Designing a minibinder against a LuxR family transcriptional regulator

The target was a LuxR family transcriptional regulator from Paenibacillaceae.

Target sequence: MNKQTSFSVEIKDMIRRNGSIKVLLADGDLAWQQRLAMLLESEPDIYLSNIVSTKEEAIRASAQLDVDVMILEMILNSPKRDGLDAAAEILRNKELPIIVLSSIQDPEVMVDAVVAGAVNYITKSNYMDIPVAIREAHRRQSSLHADVATIIRNEIELIKRKELHCMLTPTEKEILQLIGLGYRQTIIRELLGITSNTLKSHVRHITRKFDTRSIREAAEKAKRRGLYDLHYATRFNGTEI

Starting minibinder: GPMTSQEIFLYAREVASYAKNRLRAGARNPARIARLWQEALAVLNAFPDGALSDEEKLRRVRSVAERLQ

In silico complex, binder last:
Amino acid sequence: MNKQTSFSVEIKDMIRRNGSIKVLLADGDLAWQQRLAMLLESEPDIYLSNIVSTKEEAIRASAQLDVDVMILEMILNSPKRDGLDAAAEILRNKELPIIVLSSIQDPEVMVDAVVAGAVNYITKSNYMDIPVAIREAHRRQSSLHADVATIIRNEIELIKRKELHCMLTPTEKEILQLIGLGYRQTIIRELLGITSNTLKSHVRHITRKFDTRSIREAAEKAKRRGLYDLHYATRFNGTEI
Amino acid sequence: GPMTSQEIFLYAREVASYAKNRLRAGARNPARIARLWQEALAVLNAFPDGALSDEEKLRRVRSVAERLQ
């Protein structure tokens, strides 16, 4: 039986007048849909406009409905994180605050969600914090949930460090570390057993990789991204100054 | 045929939403509307477990809807 004709028209008129926050929920798990619906319907200023279960429904509903905030799971109807794909597609076409609410606690997944454009990531163990997150997102004043903020920051730092190490050859890393420790290029050539021309070639490649004008600037960028090891100096038998 | 459990759930959600928005819009008898809102929420809360049959859930939601009209 579909009663939406009478109530839904009156609800929409009331919501337009009272300024309730219109929310779209996308989650493929029926029990979680019900749990979140109960939570949101207990909040006087939140209107749950629709509940959808698939990536395709989420994209369609976000385009067709006038919603203020979207709550989105990372896995909807495919184990390949189709919720992340949905977020990317929706945000390509529309400015819509998306809060991820997920059982997934993998730091890389959290970072991927934020990179895709999610304004917040909340684990399902903290689902009671969703109404506050909705209000923050509606005001365009979202901050990452306290439980995940440190995890996400640490993972970003690790990702940037790994990218730096993969980007650089072993010799380029050694040159950058020695520059960062204050060694002059004449000493570096002696320590590494390379010619002036070889060092010049490495310096050119390094400055291109960092998009800098000088090797010293590149070394400063590398230091900020965690290239240097506290024990590097002992590798060269105590000659660190 | 008979409503599915999910159809009953979506109806209960609509009724709860109607009650709360009437209260937020300044209903004449706010204590009565707030009580009806809580009754609709109680039906929604029954879905996570099997405490009530679907027939009983539907009966209760229909009762709330009639009293809201």
């Amino acid at each position: 039986m579909n009663k939406q004709t009478s109530f839904s028209v009156e609800i929409k008129d009331m919501i337009r007048r009272n300024g309730s926050i219109k929310v779209l929920l996308a989650d493929g798990d029926l029990a979680w849909q019900q749990r979140l619906a109960m939570l949101l319907e207990s909040e006087p200023d939140i209107y749950l406009s629709n509940i959808v279960s698939t990536k395709e429904e989420a994209i369609r509903a976000s385009a067709q409905l006038d919603v203020d905030v979207m709550i989105l799971e990372m896995i909807l109807n495919s184990p390949k994180r189709d919720g992340l794909d949905a977020a990317a597609e929706i945000l390509r076409n529309k400015e819509l605050p998306i809060i991820v609410l997920s059982s997934i606690q993998d730091p890389e997944v959290m970072v991927d969600a934020v990179v895709a454009g999610a304004v917040n990531y909340i684990t399902k163990s903290n689902y009671m914090d969703i109404p506050v997150a909705i209000r923050e997102a509606h005001r365009r004043q979202s901050s990452l949930h306290a439980d995940v903020a440190t995890i996400i920051r640490n993972e970003i730092e690790l990702i940037k460090r790994k990218e730096l190490h993969c980007m650089l050859t072993p010799t380029e890393k050694e040159i950058l570390q020695l520059i960062g420790l204050g060694y002059r290029q004449t000493i570096i050539r002696e320590l590494l057993g390379i010619t002036s021309n070889t060092l010049k070639s490495h310096v050119r490649h390094i400055t291109r990789k960092f998009d800098t004008r000088s090797i010293r600037e590149a070394a400063e960028k590398a230091k900020r991204r965690g290239l240097y090891d506290l024990h590097y100096a002992t590798r060269f038998n105590g000659t660190e100054i | 045929g008979p409503m599915t459990s999910q159809e009953i759930f979506l109806y209960a959600r609509e009724v709860a939403s109607y009650a709360k928005n009437r209260l937020r819009a300044g209903a004449r008898n706010p204590a009565r509307i707030a009580r009806l809102w809580q009754e609709a929420l109680a039906v929604l809360n029954a879905f996570p477990d099997g405490a009530l049959s679907d027939e009983e859930k539907l009966r209760r939601v229909r009762s709330v809807a009639e009293r809201l009209q």

Every structure and binding outcome here was predicted by computer, and none was measured.

Round 1. The first swap was Ser17Tyr, in the binder's first helix, where serine only grazed the target's Ile11, Glu41 and Tyr47. The modelled interaction got much weaker, and the starting design remained the current lead. The variant could not be placed on the target with confidence, probably because the ring needed more room than this site offered.

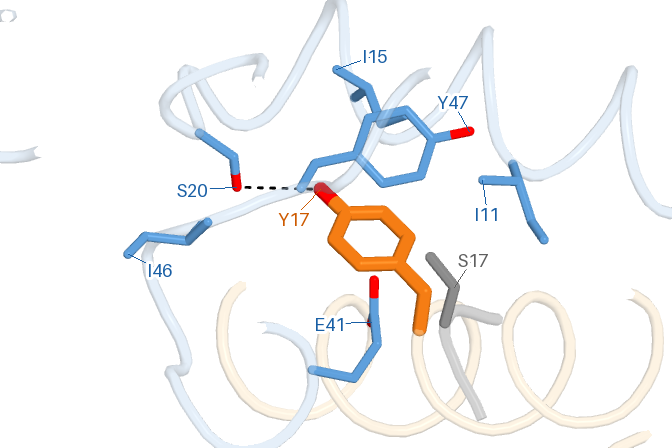
Ser17Tyr near the target's Ile11, Glu41 and Tyr47, with the old side chain gray, the new one orange and target residues blue. Only one of the repeated predictions is pictured each time, with dashes for its possible hydrogen bonds; some don't hold up in repeat predictions, and the text doesn't count them.

Round 2. Ala25Gly changed a first-helix residue that had no lasting contact with the target. This was predicted to be beneficial and became the current lead. Glycine brushed the target's Asn18, and the binder's distant Gln69 settled against the target's Phe7. Glycine may have eased the turn out of the helix, though the contacts hardly explained the gain.

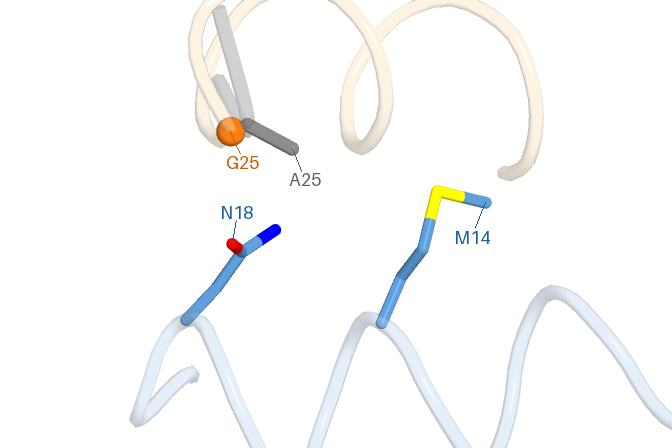
Ala25Gly with the target's Met14 and Asn18.

Round 3. Next came Asn21Ile, in the first helix, where asparagine lay against the target's Met14 and hydrogen-bonded to its Asn18 and Ser20. The swap was predicted to be neutral and was not kept. Isoleucine nestled among the target's Ile11, Met14, Ile15 and Tyr47, but the asparagine's hydrogen bonds disappeared, as did the salt bridge from binder Arg13 to target Glu41. New hydrophobic packing seemed roughly to offset lost polar bonds.

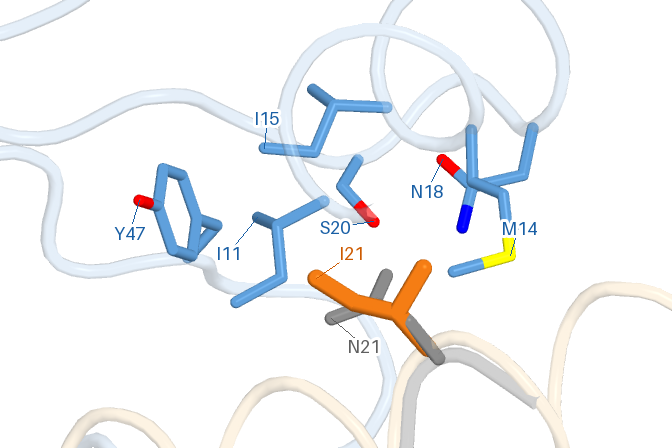
Asn21Ile among the target's Ile11, Met14, Ile15, Asn18, Ser20 and Tyr47.

Round 4. Phe9His replaced a first-helix ring that rested on the target's Gln34 and Ala37. The variant came out far behind in the prediction and was dropped. No reliable binding arrangement emerged, suggesting that the smaller, more polar histidine could not stand in for a hydrophobic ring on this target helix.

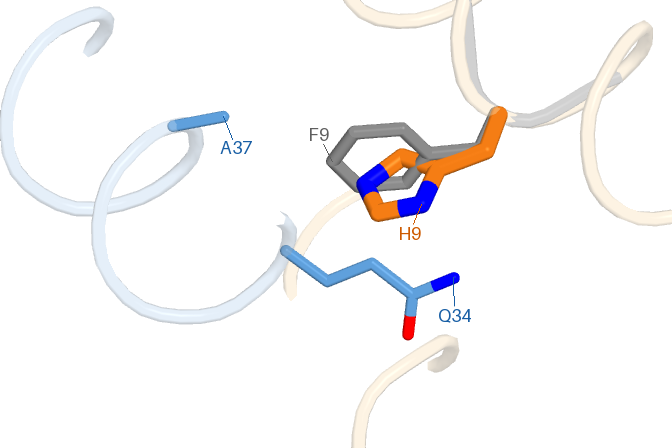
Phe9His, with the variant overlaid on the earlier pose, beside the target's Gln34 and Ala37.

Round 5. In the second helix, Phe47Arg altered a residue that only skimmed the target's Gln34. It was computed to be strongly unfavorable, so the current lead stood. Arginine found no stable partner on the target. So light a contact hardly accounted for the loss, and the phenylalanine may also have supported the binder's own fold.

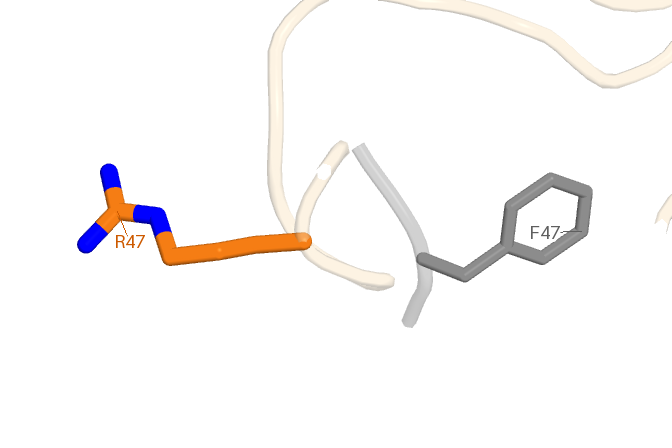
Phe47Arg, with the previous binder overlaid on the new pose.

Round 6. Arg24Trp came late in the first helix, where arginine hydrogen-bonded to the target's Ser20 and Asn18 backbone and leaned on its Asn18 and Asp45. Predicted binding fell sharply, and the swap was discarded. Tryptophan lay against the target's Pro44 instead, while the binder's Trp37 lost touch with that proline. The ring apparently could not replace arginine's several hydrogen-bond donors among these polar residues.

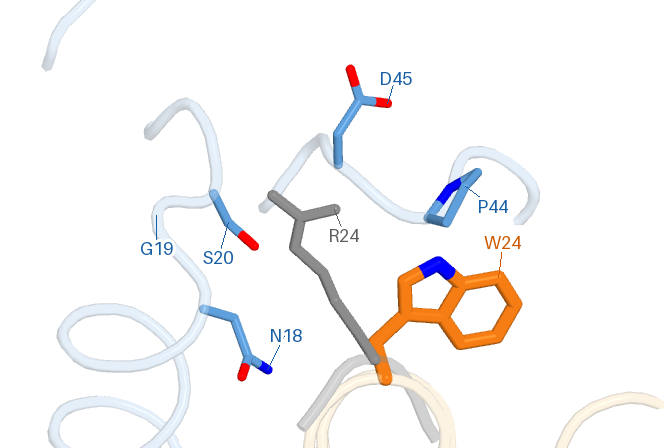
Arg24Trp with the target's Asn18, Ser20, Pro44 and Asp45.

Round 7. Arg13Glu reversed a charge in the first helix. Arginine had formed a salt bridge with the target's Glu41 and a hydrogen bond to its Leu48 backbone. The effect was predicted to be severely deleterious, and arginine stayed. The binder adopted a different pose, with no persistent target contact for the glutamate. Most likely, an acid could make neither bond and was repelled by the target's Glu41.

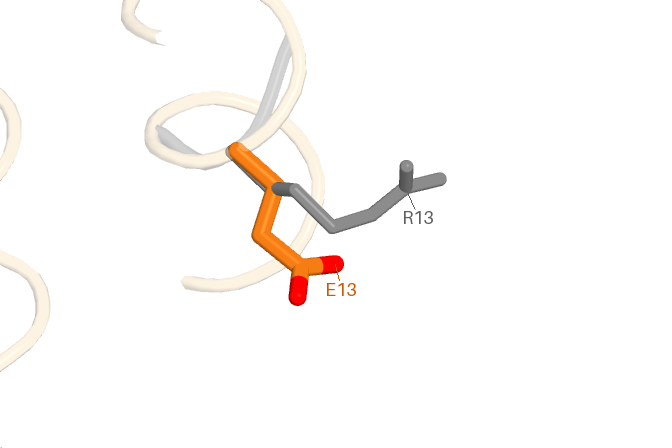
Arg13Glu, with the previous binder overlaid on the new pose.

Round 8. Leu10Glu placed an acid at a first-helix position with no regular target contact. The modelled interaction got stronger, making this the current lead, with Gly25 retained. The glutamate also stayed clear of the target, but the binder's Arg13 now packed against target Leu48. Sitting one turn away, the acid may have helped position that arginine, although no direct contact explained the improvement.

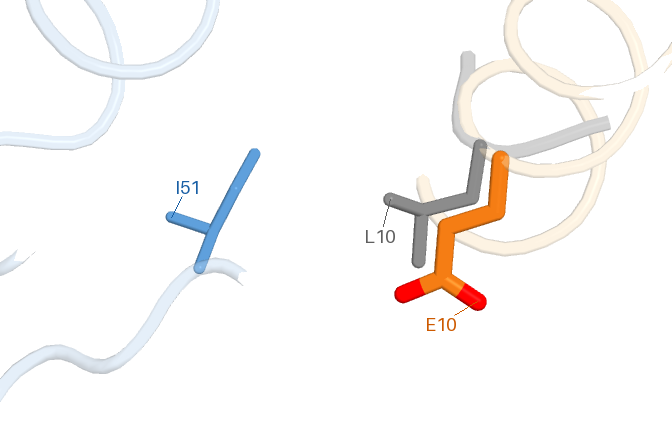
Leu10Glu with the target's Ile51.

Round 9. Tyr11Arg changed the next residue along, whose ring lay against the target's Gln4. This variant came out behind in the prediction and was set aside. Arginine kept that contact and added a hydrogen bond to it, but the binder's Asn21, Arg22 and Trp37 lost contacts with the target's Asn18, Met14 and Pro44, respectively. One bond at the edge apparently did not repay the loosening elsewhere.

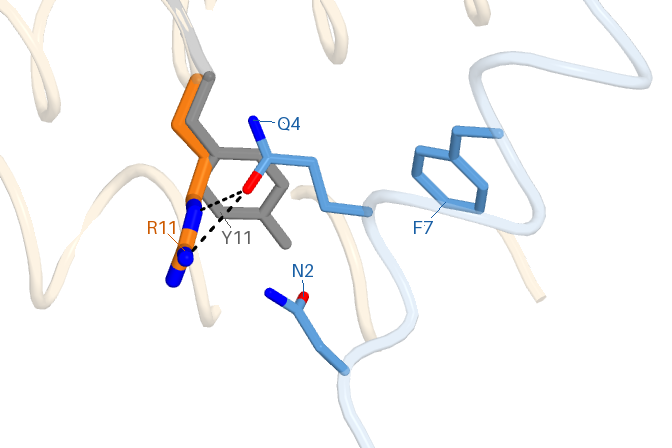
Tyr11Arg with the target's Asn2, Gln4 and Phe7.

Round 10. Tyr18Asn shortened a first-helix side chain that spread across the target's Phe7, Glu10, Ile11 and Met14. Modelled binding became far weaker, leaving the current lead unchanged. Asparagine held no steady contact, the pose shifted, and the binder's Glu14 and Val15 came away from the target's Phe7. The tyrosine had probably anchored the binder on this largely hydrophobic patch, which a short amide could not cover.

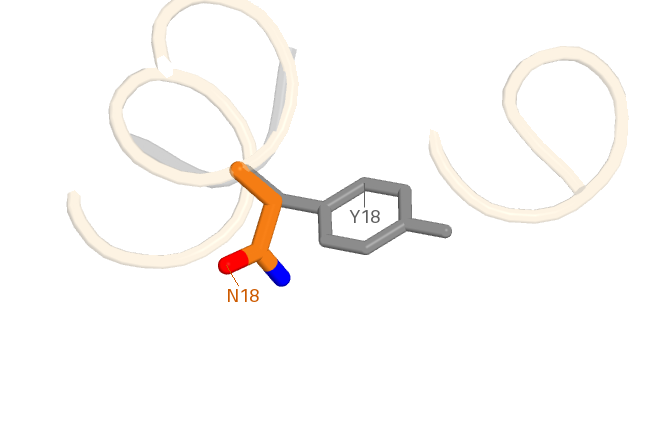
Tyr18Asn, with the previous binder overlaid on the new pose.

Round 11. Pro48Val changed a second-helix residue that just reached the target's Gln34. The swap was computed to be favorable and joined Glu10 and Gly25 in the current lead. Valine lightly touched the target's Gln34, Arg35 and Met38. A little extra hydrophobic contact may have helped, as might the backbone freedom gained by removing proline.

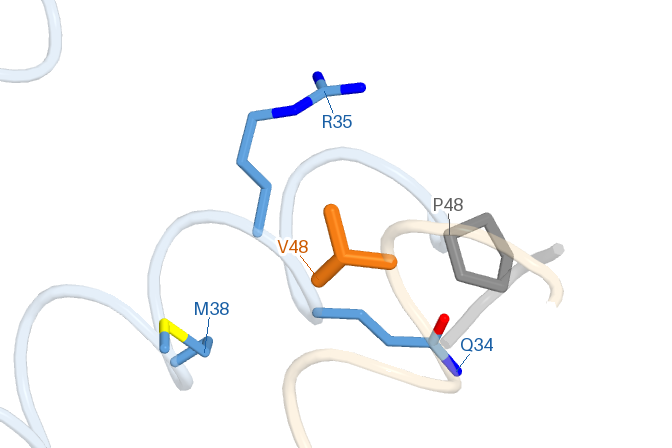
Pro48Val, with the previous binder overlaid on the new pose, near the target's Gln34, Arg35 and Met38.

Round 12. Ser17Lys returned to the serine that sat lightly against the target's Ile11, Glu41 and Tyr47. The prediction put it far behind, and serine was retained. Lysine packed against the target's Glu41 and Tyr47 and hydrogen-bonded to its Leu48 backbone, but the binder's Glu14 lost its hold on target Phe7 and Ser8. Together with the tyrosine variant, this suggested that a large side chain here kept the helix from seating properly.

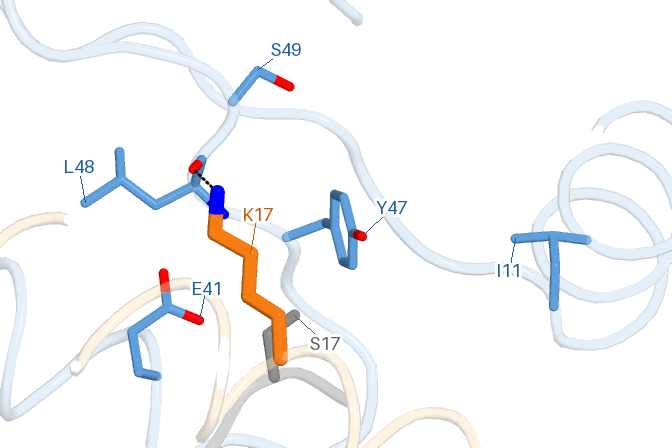
Ser17Lys with the target's Ile11, Glu41, Tyr47 and Leu48.

Round 13. Tyr11Phe removed the hydroxyl from a ring that, in the current lead, no longer touched the target consistently. The modelled interaction was essentially unchanged, and tyrosine stayed. Phenylalanine rested on the target's Gln4. Given the earlier arginine result, the ring seemed to matter more than its hydroxyl.

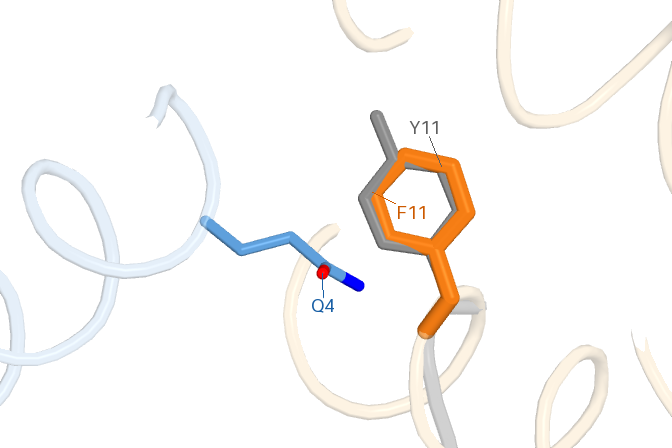
Tyr11Phe with the target's Gln4.

Round 14. Ala16Met lengthened a first-helix residue in faint contact with the target's Glu41. It was predicted to be highly deleterious and was not adopted. Methionine pressed against that glutamate, while the binder's Trp37 lost its hydrogen bond to the same residue's backbone and its contact with target Pro44. The binder's Leu41 also left the glutamate. The added bulk probably crowded out these second-helix contacts.

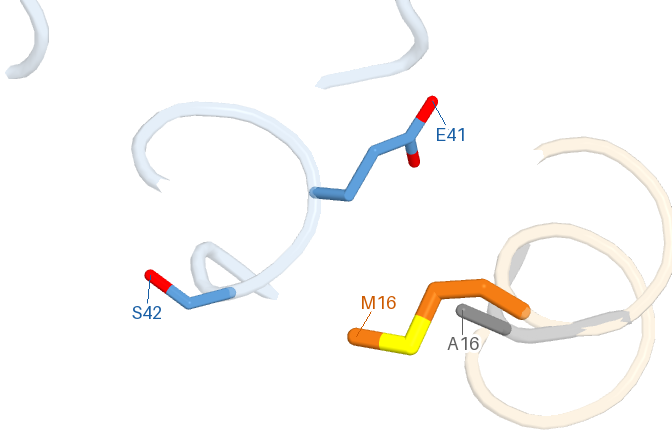
Ala16Met with the target's Glu41 and Ser42.

Round 15. Gln69Met changed the binder's C-terminal residue, which lay against the target's Phe7. The swap was computed to make no real difference and was not kept. Methionine touched the target's Thr5 as well as Phe7, and the binder's Met3 and Tyr11 gained contacts near the target's N-terminus. These peripheral contacts may have been too loose to contribute much.

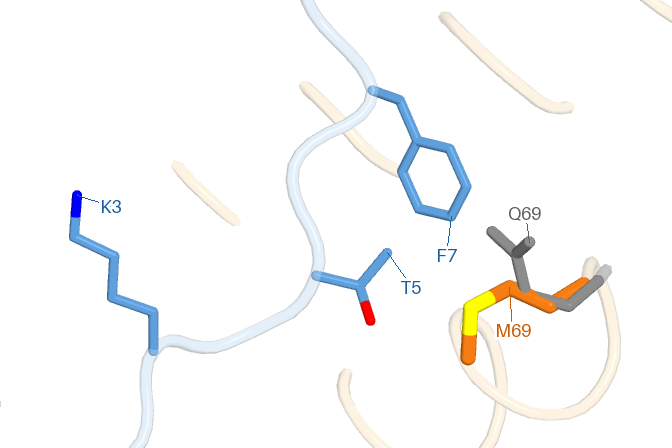
Gln69Met with the target's Lys3, Thr5 and Phe7.

The best design was the one from round 11, carrying Leu10Glu/Ala25Gly/Pro48Val. It came out far ahead of the start in the prediction, with a confidently modelled interface.

Final minibinder: GPMTSQEIFEYAREVASYAKNRLRGGARNPARIARLWQEALAVLNAFVDGALSDEEKLRRVRSVAERLQ

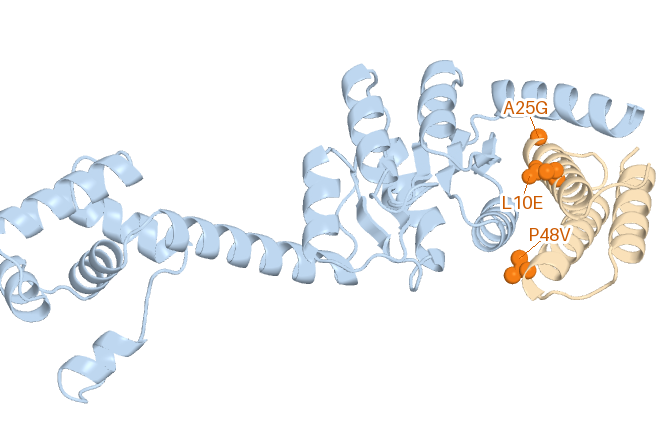
The final complex, with the target pale blue, the binder pale orange and the side chains that differ from the start as orange spheres.

What the predictions favored against this target was a first helix combining hydrophobic rings with well-placed positive charges. The binder's Tyr18 covered the target's Phe7, Ile11 and Met14, and its Phe9 rested on target Gln34 and Ala37. Binder Arg13 bonded to the target's Glu41 and Leu48 backbone, and binder Arg24 to the target's Asn18 and Ser20. Binder position 21 accepted either asparagine or isoleucine.

The binder's Lys20 also engaged target Glu41 and nearby backbone, while its Trp37, Leu41, Leu44 and Asn45 lined the target from Met38 to Pro44. These were never varied, so their importance was inferred from contacts alone.

The predictions favored small residues at binder positions 16 and 17 and aromatic ones at 11 and 47. They argued against smaller polar replacements at 9 and 18, an acid at 13 and tryptophan at 24. The predicted gains came from glutamate at 10, glycine at 25 and valine at 48, all at the margins of the interface, where they left the central contacts in place.